# Mutating a minibinder against a bacterial ROK family protein

Target, a bacterial ROK family protein: MTDAQSAETVAVASETPPPPAKTRVQAPGAVGVHISGVGCRATASISPDRVWVGSLMPGDVEPVVDSIIDSVLTVEPHPKFVVVGTPGHVNSELGTVTAAANLGQGWRGTVGLAELLRSRLGCEVELCNDAEAALEGERRRGALVACNDGALITLSHGVGVALLHDGIQQPTELGHSVSQFGGPECRGRPHRGCYESYLGGWALPLRYRERHPDFHGVTAREIPDDHEFWTECGRRLGDLVVGLCLLGQPLEAISFIGSVAQARHRYLLPGVRARVDEEAALLVTRPRSLRVTPLGDDVSVLGAFLMARDLLHPFLAA

Starting binder: MTLEELEERLEELEEELQELADKIEDAEDNGEKADPEDYLRYFDPEDKIIVVEQKIINKLTDDWN

A model of the two together, with the target as the first chain:
């Protein structure tokens, strides 16, 4: 037995059950892509088991474009419509990305990403922002299904908040709202003390080191499973959630996405619930559901795929 | 909608989904190009099943705890 497949297949070697009915049909030629500074995900299927995870080397534009092309062709050799969820600011009409510095030096200006991909793939390509793709995944397959009103809180490199109000996505900058007057400097905005300066993936090692001077890690992943520290982070996240519950609009569900949420939700969410319970007499609304996305790291790529699937119909007839 | 109405709706959607999946797969198994409208019709009940399933869960649970 020289590989894990051989070891695993001895008991069930020739018997693969058919997929359930709701995953039997693929959308021919539709592909969703999600890129970030750490990787490229692609899928031509709504099934999470079929998401391809490729590498991406941040830097110049062309290597990132090559990674996208390779990932698309891996999941679908004959693409007809591709949606790419990307960091940065997207102009969908022009097919451009700006301010995507997490993709590297070549991405600090304007990149005509859609046209670069169209010329290489020979098919239609649309762009969306990665948070937009994530919210689409959550509302159709994730923690916001059957909700008209909810929130998406991203805990990854930064802290983001997007609202779903009466079925319509509403972007916000509430991750940069002030948590503590006089608090730490924010790396992403010219101000101090915001929720991101406490809870962002870039900030968490700095906050941990303030109380643990021997800690020398540079990533949130390197922070130990410190119950006290992570519980306090959860309570601060709970202050942000309490603020959302005071806005005077319905809030049926809150979804948490991103690498920090995935890794630490066991500490974070109890802290959020505790803060909401403590402030219960003041709340205008109270969500029925508060959880990390069931879609894991695939939420954005699945959202991009659903957008591609929606747009595919005219191209099937052609 | 009541729980009973949601369960009935789910059964109807699952039957529709199964019929469309079979139709699309039969065309492709015969080397034919499936009707593009059948793909559109397939994805509609697929999406609705997800919503109805969640509404049933919501009536049976409170997942705040």
């Amino acid at each position: 037995m020289t590989d894990a497949q051989s070891a695993e297949t001895v008991a069930v070697a020739s018997e693969t059950p058919p997929p359930p009915a709701k995953t039997r049909v693929q959308a021919p030629g539709a592909v969703g892509v999600h890129i970030s500074g750490v990787g490229c995900r692609a899928t031509a299927s709504i099934s999470p088991d079929r998401v391809w995870v490729g590498s991406l080397m941040p830097g110049d534009v062309e290597p990132v474009v090559d990674s996208i092309i390779d990932s698309v062709l891996t999941v679908e050799p004959h693409p007809k419509f591709v949606v790419v969820g990307t960091p940065g600011h997207v102009n969908s009409e022009l097919g451009t990305v700006t301010a995507a510095a997490n993709l590297g030096q070549g991405w600090r200006g304007t990149v005509g990403l859609a046209e670069l991909l169209r010329s290489r793939l020979g098919c239609e390509v649309e762009l969306c922002n990665d948070a937009e793709a994530a919210l689409e995944g959550e509302r159709r397959r994730g923690a916001l299904v059957a909700c008209n009103d909810g929130a998406l809180i991203t805990l990854s490199h930064g802290v983001g908040v997007a609202l779903l109000h009466d079925g319509i996505q509403q972007p916000t900058e509430l991750g940069h709202s002030v948590s503590q007057f006089g608090g730490p400097e924010c790396r992403g905005r010219p101000h101090r003390g915001c929720y991101e300066s406490y809870l962002g993936g870039w900030a968490l090692p700095l906050r941990y080191r303030e109380r643990h001077p021997d800690f020398h890690g540079v990533t949130a992943r390197e922070i130990p499973d410190d119950h006290e520290f992570w519980t306090e982070c959860g309570r601060r996240l709970g202050d942000l959630v309490v603020g959302l519950c005071l806005l005077g609009q319905p809030l049926e569900a809150i979804s948490f996405i991103g690498s920090v949420a995935q890794a630490r939700h066991r500490y974070l969410l109890p802290g959020v619930r505790a803060r909401v319970d403590e402030e219960a007499a003041l709340l205008v609304t109270r969500p029925r559901s508060l959880r990390v996305t069931p879609l894991g790291d695939d939420v954005s790529v699945l959202g991009a795929f659903l957008m591609a699937r929606d747009l595919l119909h005219p191209f099937l007839a052609a | 909608m009541t729980l009973e109405e949601l369960e009935e709706r789910l059964e109807e959607l699952e039957e529709e989904l199964q019929e469309l999946a079979d139709k699309i797969e039969d065309a492709e198994d015969n080397g034919e190009k499936a009707d593009p409208e059948d793909y559109l019709r397939y994805f509609d009940p697929e999406d609705k099943i997800i919503v109805v399933e969640q509404k049933i869960i919501n009536k049976l649970t409170d997942d705040w705890n």

All structures and outcomes here were computed, and none was measured in an experiment.

## Mutant 1: E to D at position 25, P to D at 36, Y to W at 42, F to D at 43

Binder E25 formed a salt bridge with target R24, and P36 lay against target L316. Y42 and F43 shared target V25, with Y42 also hydrogen-bonding to the target's A21 backbone and F43 reaching its A27 and R309.

The mutant underperformed in silico. D43 gained a salt bridge to target R309, but the binder shifted, W42 lacked the hydrogen bond, and the shorter D25 lost R24, as did several neighbors. The new charge pair apparently could not compensate.

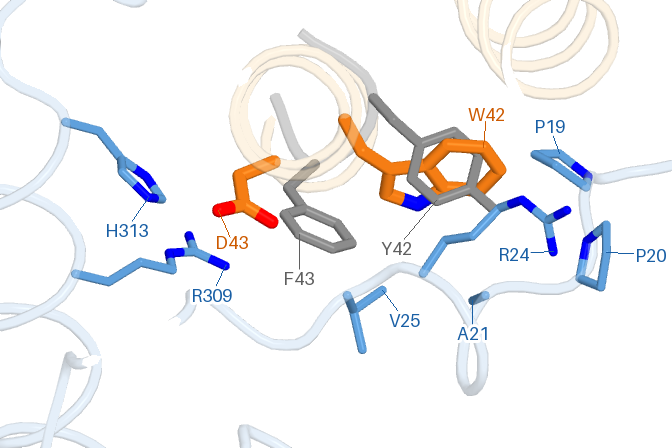
F to D at 43 and Y to W at 42 near target V25, R309 and H313, with old side chains gray, new ones orange and target residues blue. Here and below, any dashes link polar atoms that lie close in one sampled model; the text counts only contacts that most of the models share.

## Mutant 2: I to V at position 50

Binder I50 rested against target R141 and V145. Shortening it was predicted to boost binding, making this the best design so far. V50 kept both partners while some contacts elsewhere disappeared, so the contacts did not explain the gain.

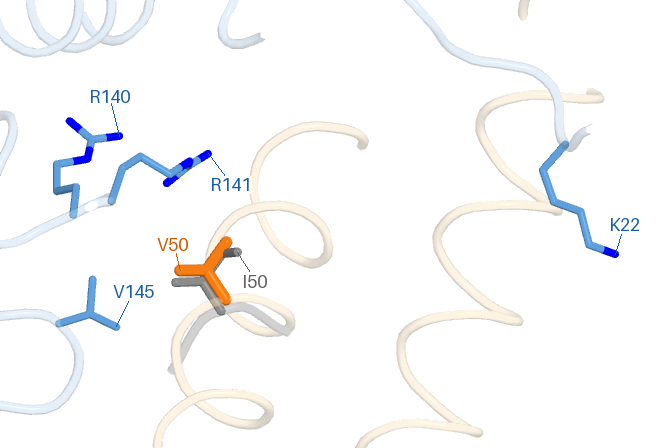
I to V at 50 beside target R141 and V145.

## Mutant 3: A to G at position 21, D to L at 44, D to P at 47, N to G at 65

Binder D47 formed salt bridges with target R140, R141 and R309, while the other three had little or no target contact.

The predicted loss was large, and no reliable complex emerged. Proline at 47 removed the charge facing this arginine cluster and may have distorted the second helix, though its effect was not isolated.

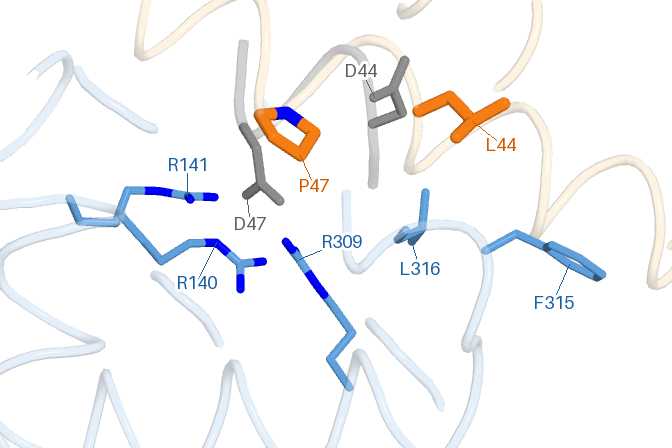
D to P at 47 and D to L at 44 with target R140, R141 and R309.

## Mutant 4: Q to R at position 54

Binder Q54 lay across target V145 and A146. Predicted binding was essentially unchanged, and the mutation was not kept. R54 held those contacts and hydrogen-bonded to the target's G142 backbone, but repulsion from nearby target R291 may have offset this.

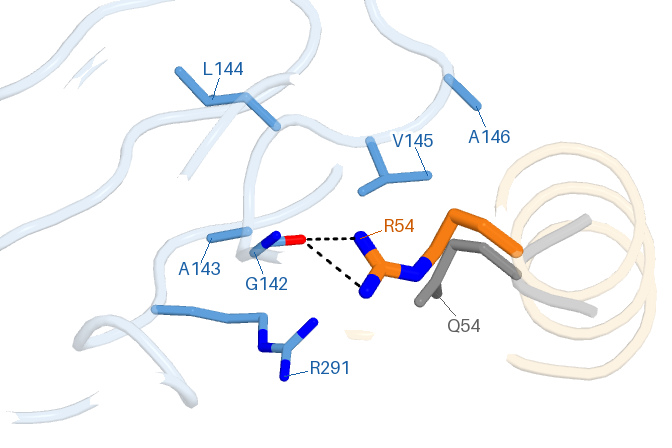
Q to R at 54 with target G142, V145, A146 and R291.

## Mutant 5: A to L at position 21, V to E at 50, W to Y at 64

Binder A21 grazed target V25, V50 met target R141 and V145, and W64 nestled among target R273, V276, P287 and L290.

This mutant badly underperformed in silico and could not be placed with confidence. A charge beside target V145, or a smaller ring at 64, plausibly weakened nonpolar packing.

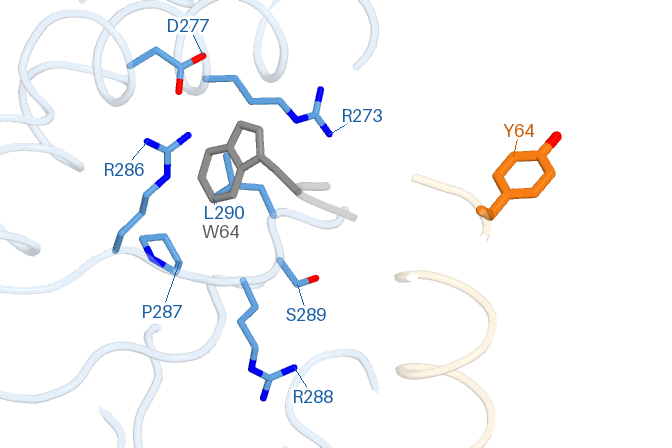
W to Y at 64, superimposed near target R273, P287 and L290.

## Mutant 6: E to Y at position 7, E to M at 37, P to V at 45, Q to R at 54

Of these binder residues, only Q54 consistently touched the target, at V145 and A146.

The combination gave a predicted gain and became the best design so far. R54 repeated its earlier contacts, and the other new residues made no lasting ones. Since R54 alone had been neutral, the others probably mattered, perhaps because removing a proline steadied the second helix.

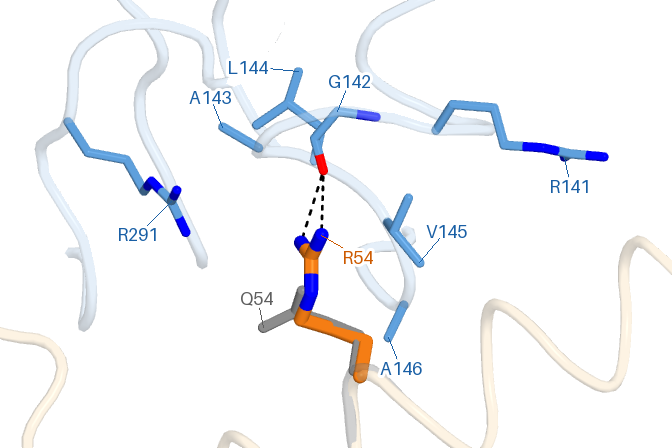
Q to R at 54 among target G142, V145, A146 and R291.

## Mutant 7: A to L at position 21, D to P at 22, I to K at 24

Binder A21 touched target R24, D22 formed a salt bridge with it, and I24 met target V25.

The mutations were predicted to diminish binding. All three positions lost contact, the binder shifted, and its E25 salt bridge broke. Proline in the first helix and a charge in place of isoleucine likely suited this target loop poorly.

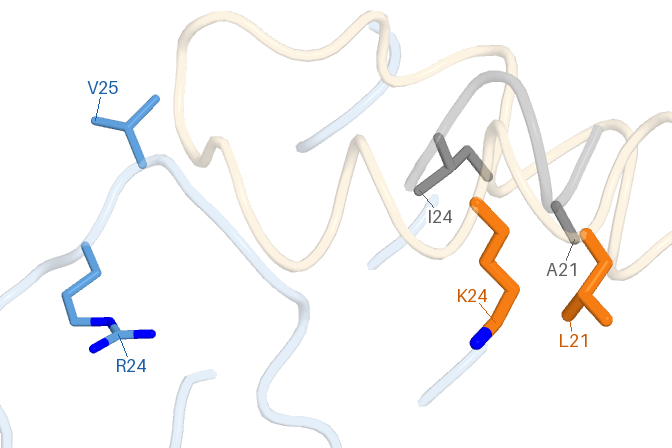
A to L at 21 and I to K at 24 near target R24 and V25.

## Mutant 8: A to Y at position 21, M to L at 37, L to F at 40, E to Y at 46

Binder A21 contacted target R24, L40 met target H313, and E46 paired with target R141 and R309. M37 had no lasting partner.

A large predicted loss followed, with the binder docked differently. Y21 reached target P28 and E76, F40 lost contact, and Y46 lay against target R309 and H313. Losing the charge at 46 may have helped unseat the binder.

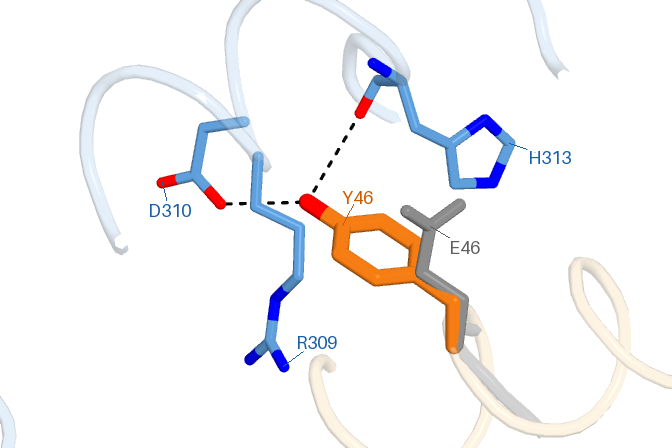
E to Y at 46, superimposed near target R309, D310 and H313.

## Mutant 9: P to N at position 36, Y to R at 39, I to E at 57

Binder P36 touched target L316 and A317, Y39 lay against target V25, P28 and L316, and I57 had no regular partner.

This mutant outperformed the best design so far in silico and replaced it. N36 hydrogen-bonded to the target's L316 backbone. R39 kept the tyrosine's contacts and bonded to the target's Q26 backbone, while E57 only brushed target R291. Adding hydrogen bonds while retaining most packing could explain the gain, although no mutation was tested alone.

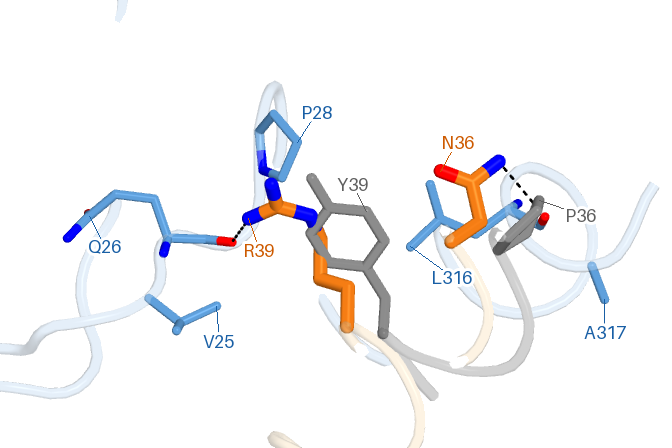
Y to R at 39 and P to N at 36 with target V25, Q26, P28 and L316.

## Mutant 10: I to F at position 24, F to Y at 43, D to E at 47

Binder I24 met target V25, F43 touched target Q26, A27 and R309, and D47 paired with the arginine cluster.

The result was a predicted loss. E47 kept the salt bridges, F24 kept target V25, and Y43 hydrogen-bonded to the target's Q26 backbone. However, binder A21, D22 and E25 lost contacts with target R24, suggesting that the larger side chains disturbed the first helix's fit.

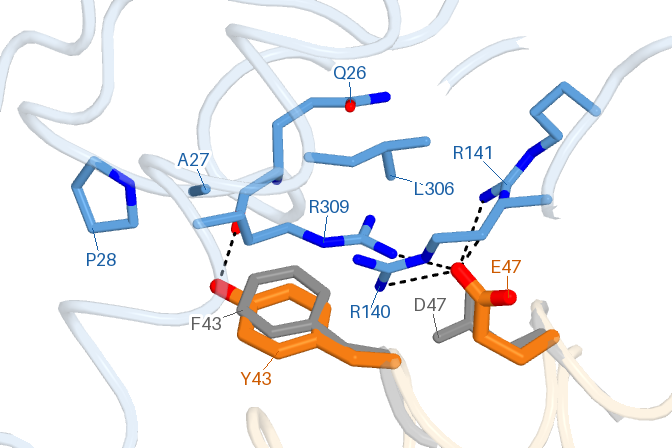
F to Y at 43 and D to E at 47 near target Q26, R140, R141 and R309.

## Mutant 11: A to L at position 21, E to P at 25, E to I at 46

Binder A21 and E25 engaged target R24, and E46 paired with target R141 and R309.

Binding was predicted to diminish sharply, with no dependable placement. Removing acids from both arginine sites probably contributed, as might the proline in the first helix.

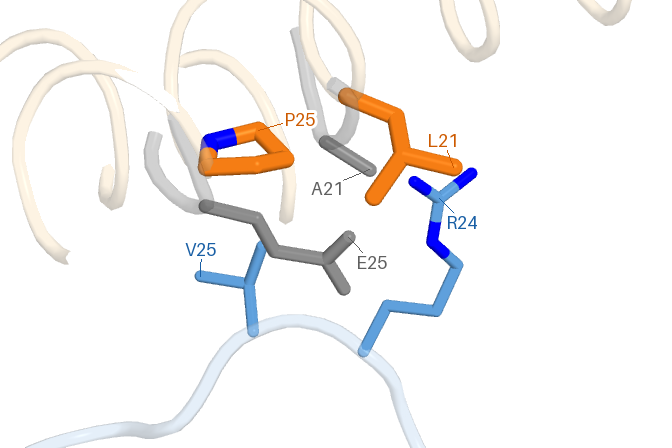
A to L at 21 and E to P at 25, superimposed near target R24 and V25.

## Mutant 12: R to Y at position 39, L to V at 40, R to F at 54

Binder R39 and R54 hydrogen-bonded to the target backbone at Q26 and G142, respectively. L40 covered target H313, L316 and A317.

The mutant underperformed by a wide margin in silico. Both hydrogen bonds vanished, V40 reached only target H313, and F54 only target V145. Earlier designs had tolerated Y39 and lacked R54, so the thinner packing at 40 and 54 likely mattered too.

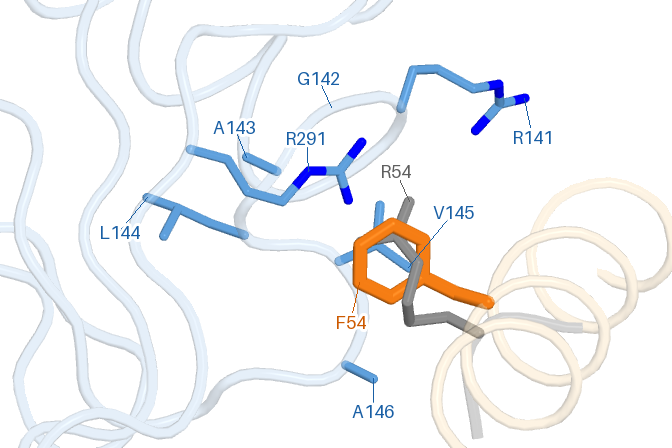
R to F at 54 near target G142, V145 and A146.

## Mutant 13: E to A at position 11

Binder E11 made no persistent target contact. Predicted binding stayed about level, and the mutation was not retained. A11 made none either, consistent with a position outside the interface.

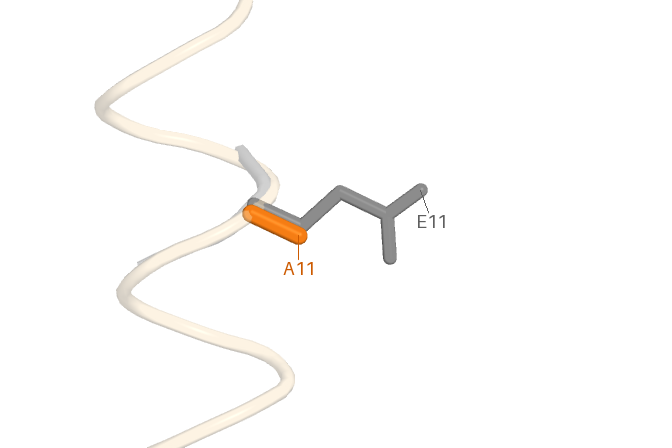
E to A at 11, with no target residue near enough to draw.

## Mutant 14: Y to I at position 42, V to W at 51, K to V at 55, N to Q at 58

Binder Y42 touched target V25, V51 and K55 met target A146, and N58 skimmed target R288.

The predicted loss was severe, leaving the binder's position uncertain. Tryptophan may have been too bulky against target A146, but the other mutations could have contributed.

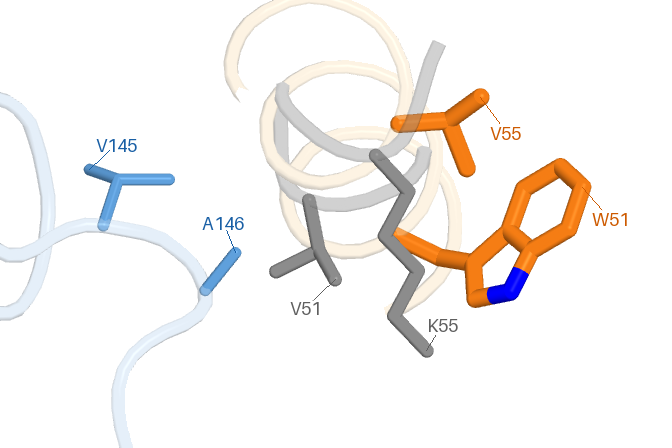
V to W at 51 and K to V at 55 near target V145 and A146.

## Mutant 15: E to W at position 25, L to M at 40, F to K at 43, N to E at 65

Binder E25 paired with target R24, L40 covered target H313, L316 and A317, and F43 met target Q26, A27 and R309. N65 had no stable contact.

These mutations were predicted to diminish binding greatly, and no trustworthy complex resulted. W25 could not form a salt bridge, and K43 may have been repelled by target R309.

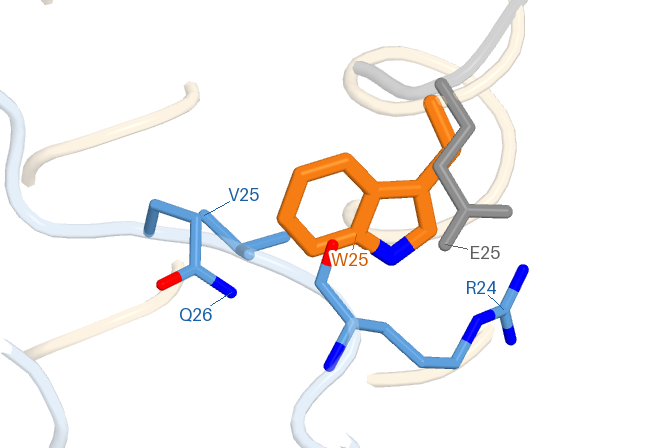
E to W at 25, superimposed near target R24, V25 and Q26.

## Mutant 16: R to I at position 39, D to E at 47, E to R at 57

Binder R39 spanned target V25, Q26, P28 and L316, D47 held the arginine cluster, and E57 grazed target R291.

The mutant underperformed in silico and docked differently. I39 moved to target H313 and F315, E47 kept only R141 from the cluster, and R57 paired with target D49. E47 had previously preserved the cluster's salt bridges, so the changes at 39 or 57 may have driven the move.

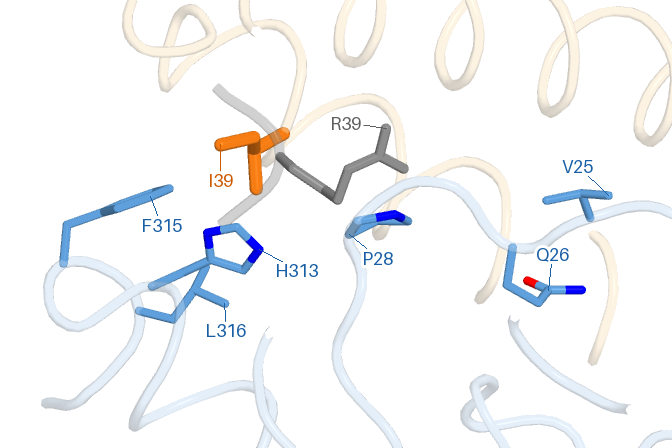
R to I at 39 with target V25, Q26, H313 and F315.

## What this target wants from a binder

The best design overall was mutant 9, which also carried the mutations of mutants 2 and 6. It far outperformed the start in silico, with a confidently predicted interface.

Final binder: MTLEELYERLEELEEELQELADKIEDAEDNGEKADNMDRLRYFDVEDKIVVVERKIENKLTDDWN

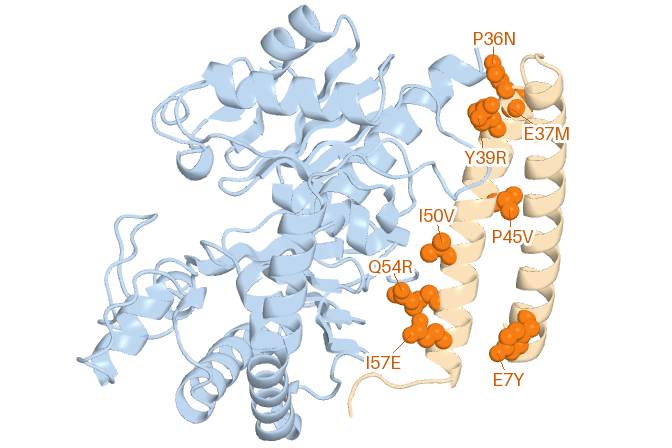
The final complex, with the target pale blue, the binder pale orange and side chains that differ from the start as orange spheres.

The predictions favored acids facing the target's arginines: binder D22 and E25 for R24, and binder E46 and D47 for the R140, R141 and R309 cluster.

They also favored closely fitted packing: small binder A21 beside target R24, I24 and Y42 on target V25, L40 on target H313 and L316, F43 by target A27 and R309, and valines at 50 and 51 on target V145 and A146. Binder W64 supplied a large ring near target V276 and L290. Hydrogen-bond donors at binder 36, 39 and 54 reached the target backbone, although R54 alone brought no gain.

The predictions disfavored mutants that removed those acids, put proline in the helices at 22, 25 or 47, enlarged 21 or 51, or placed charges at 24, 43 or 50. These mutations came in groups, so the evidence against each combination was firmer than that against any single residue.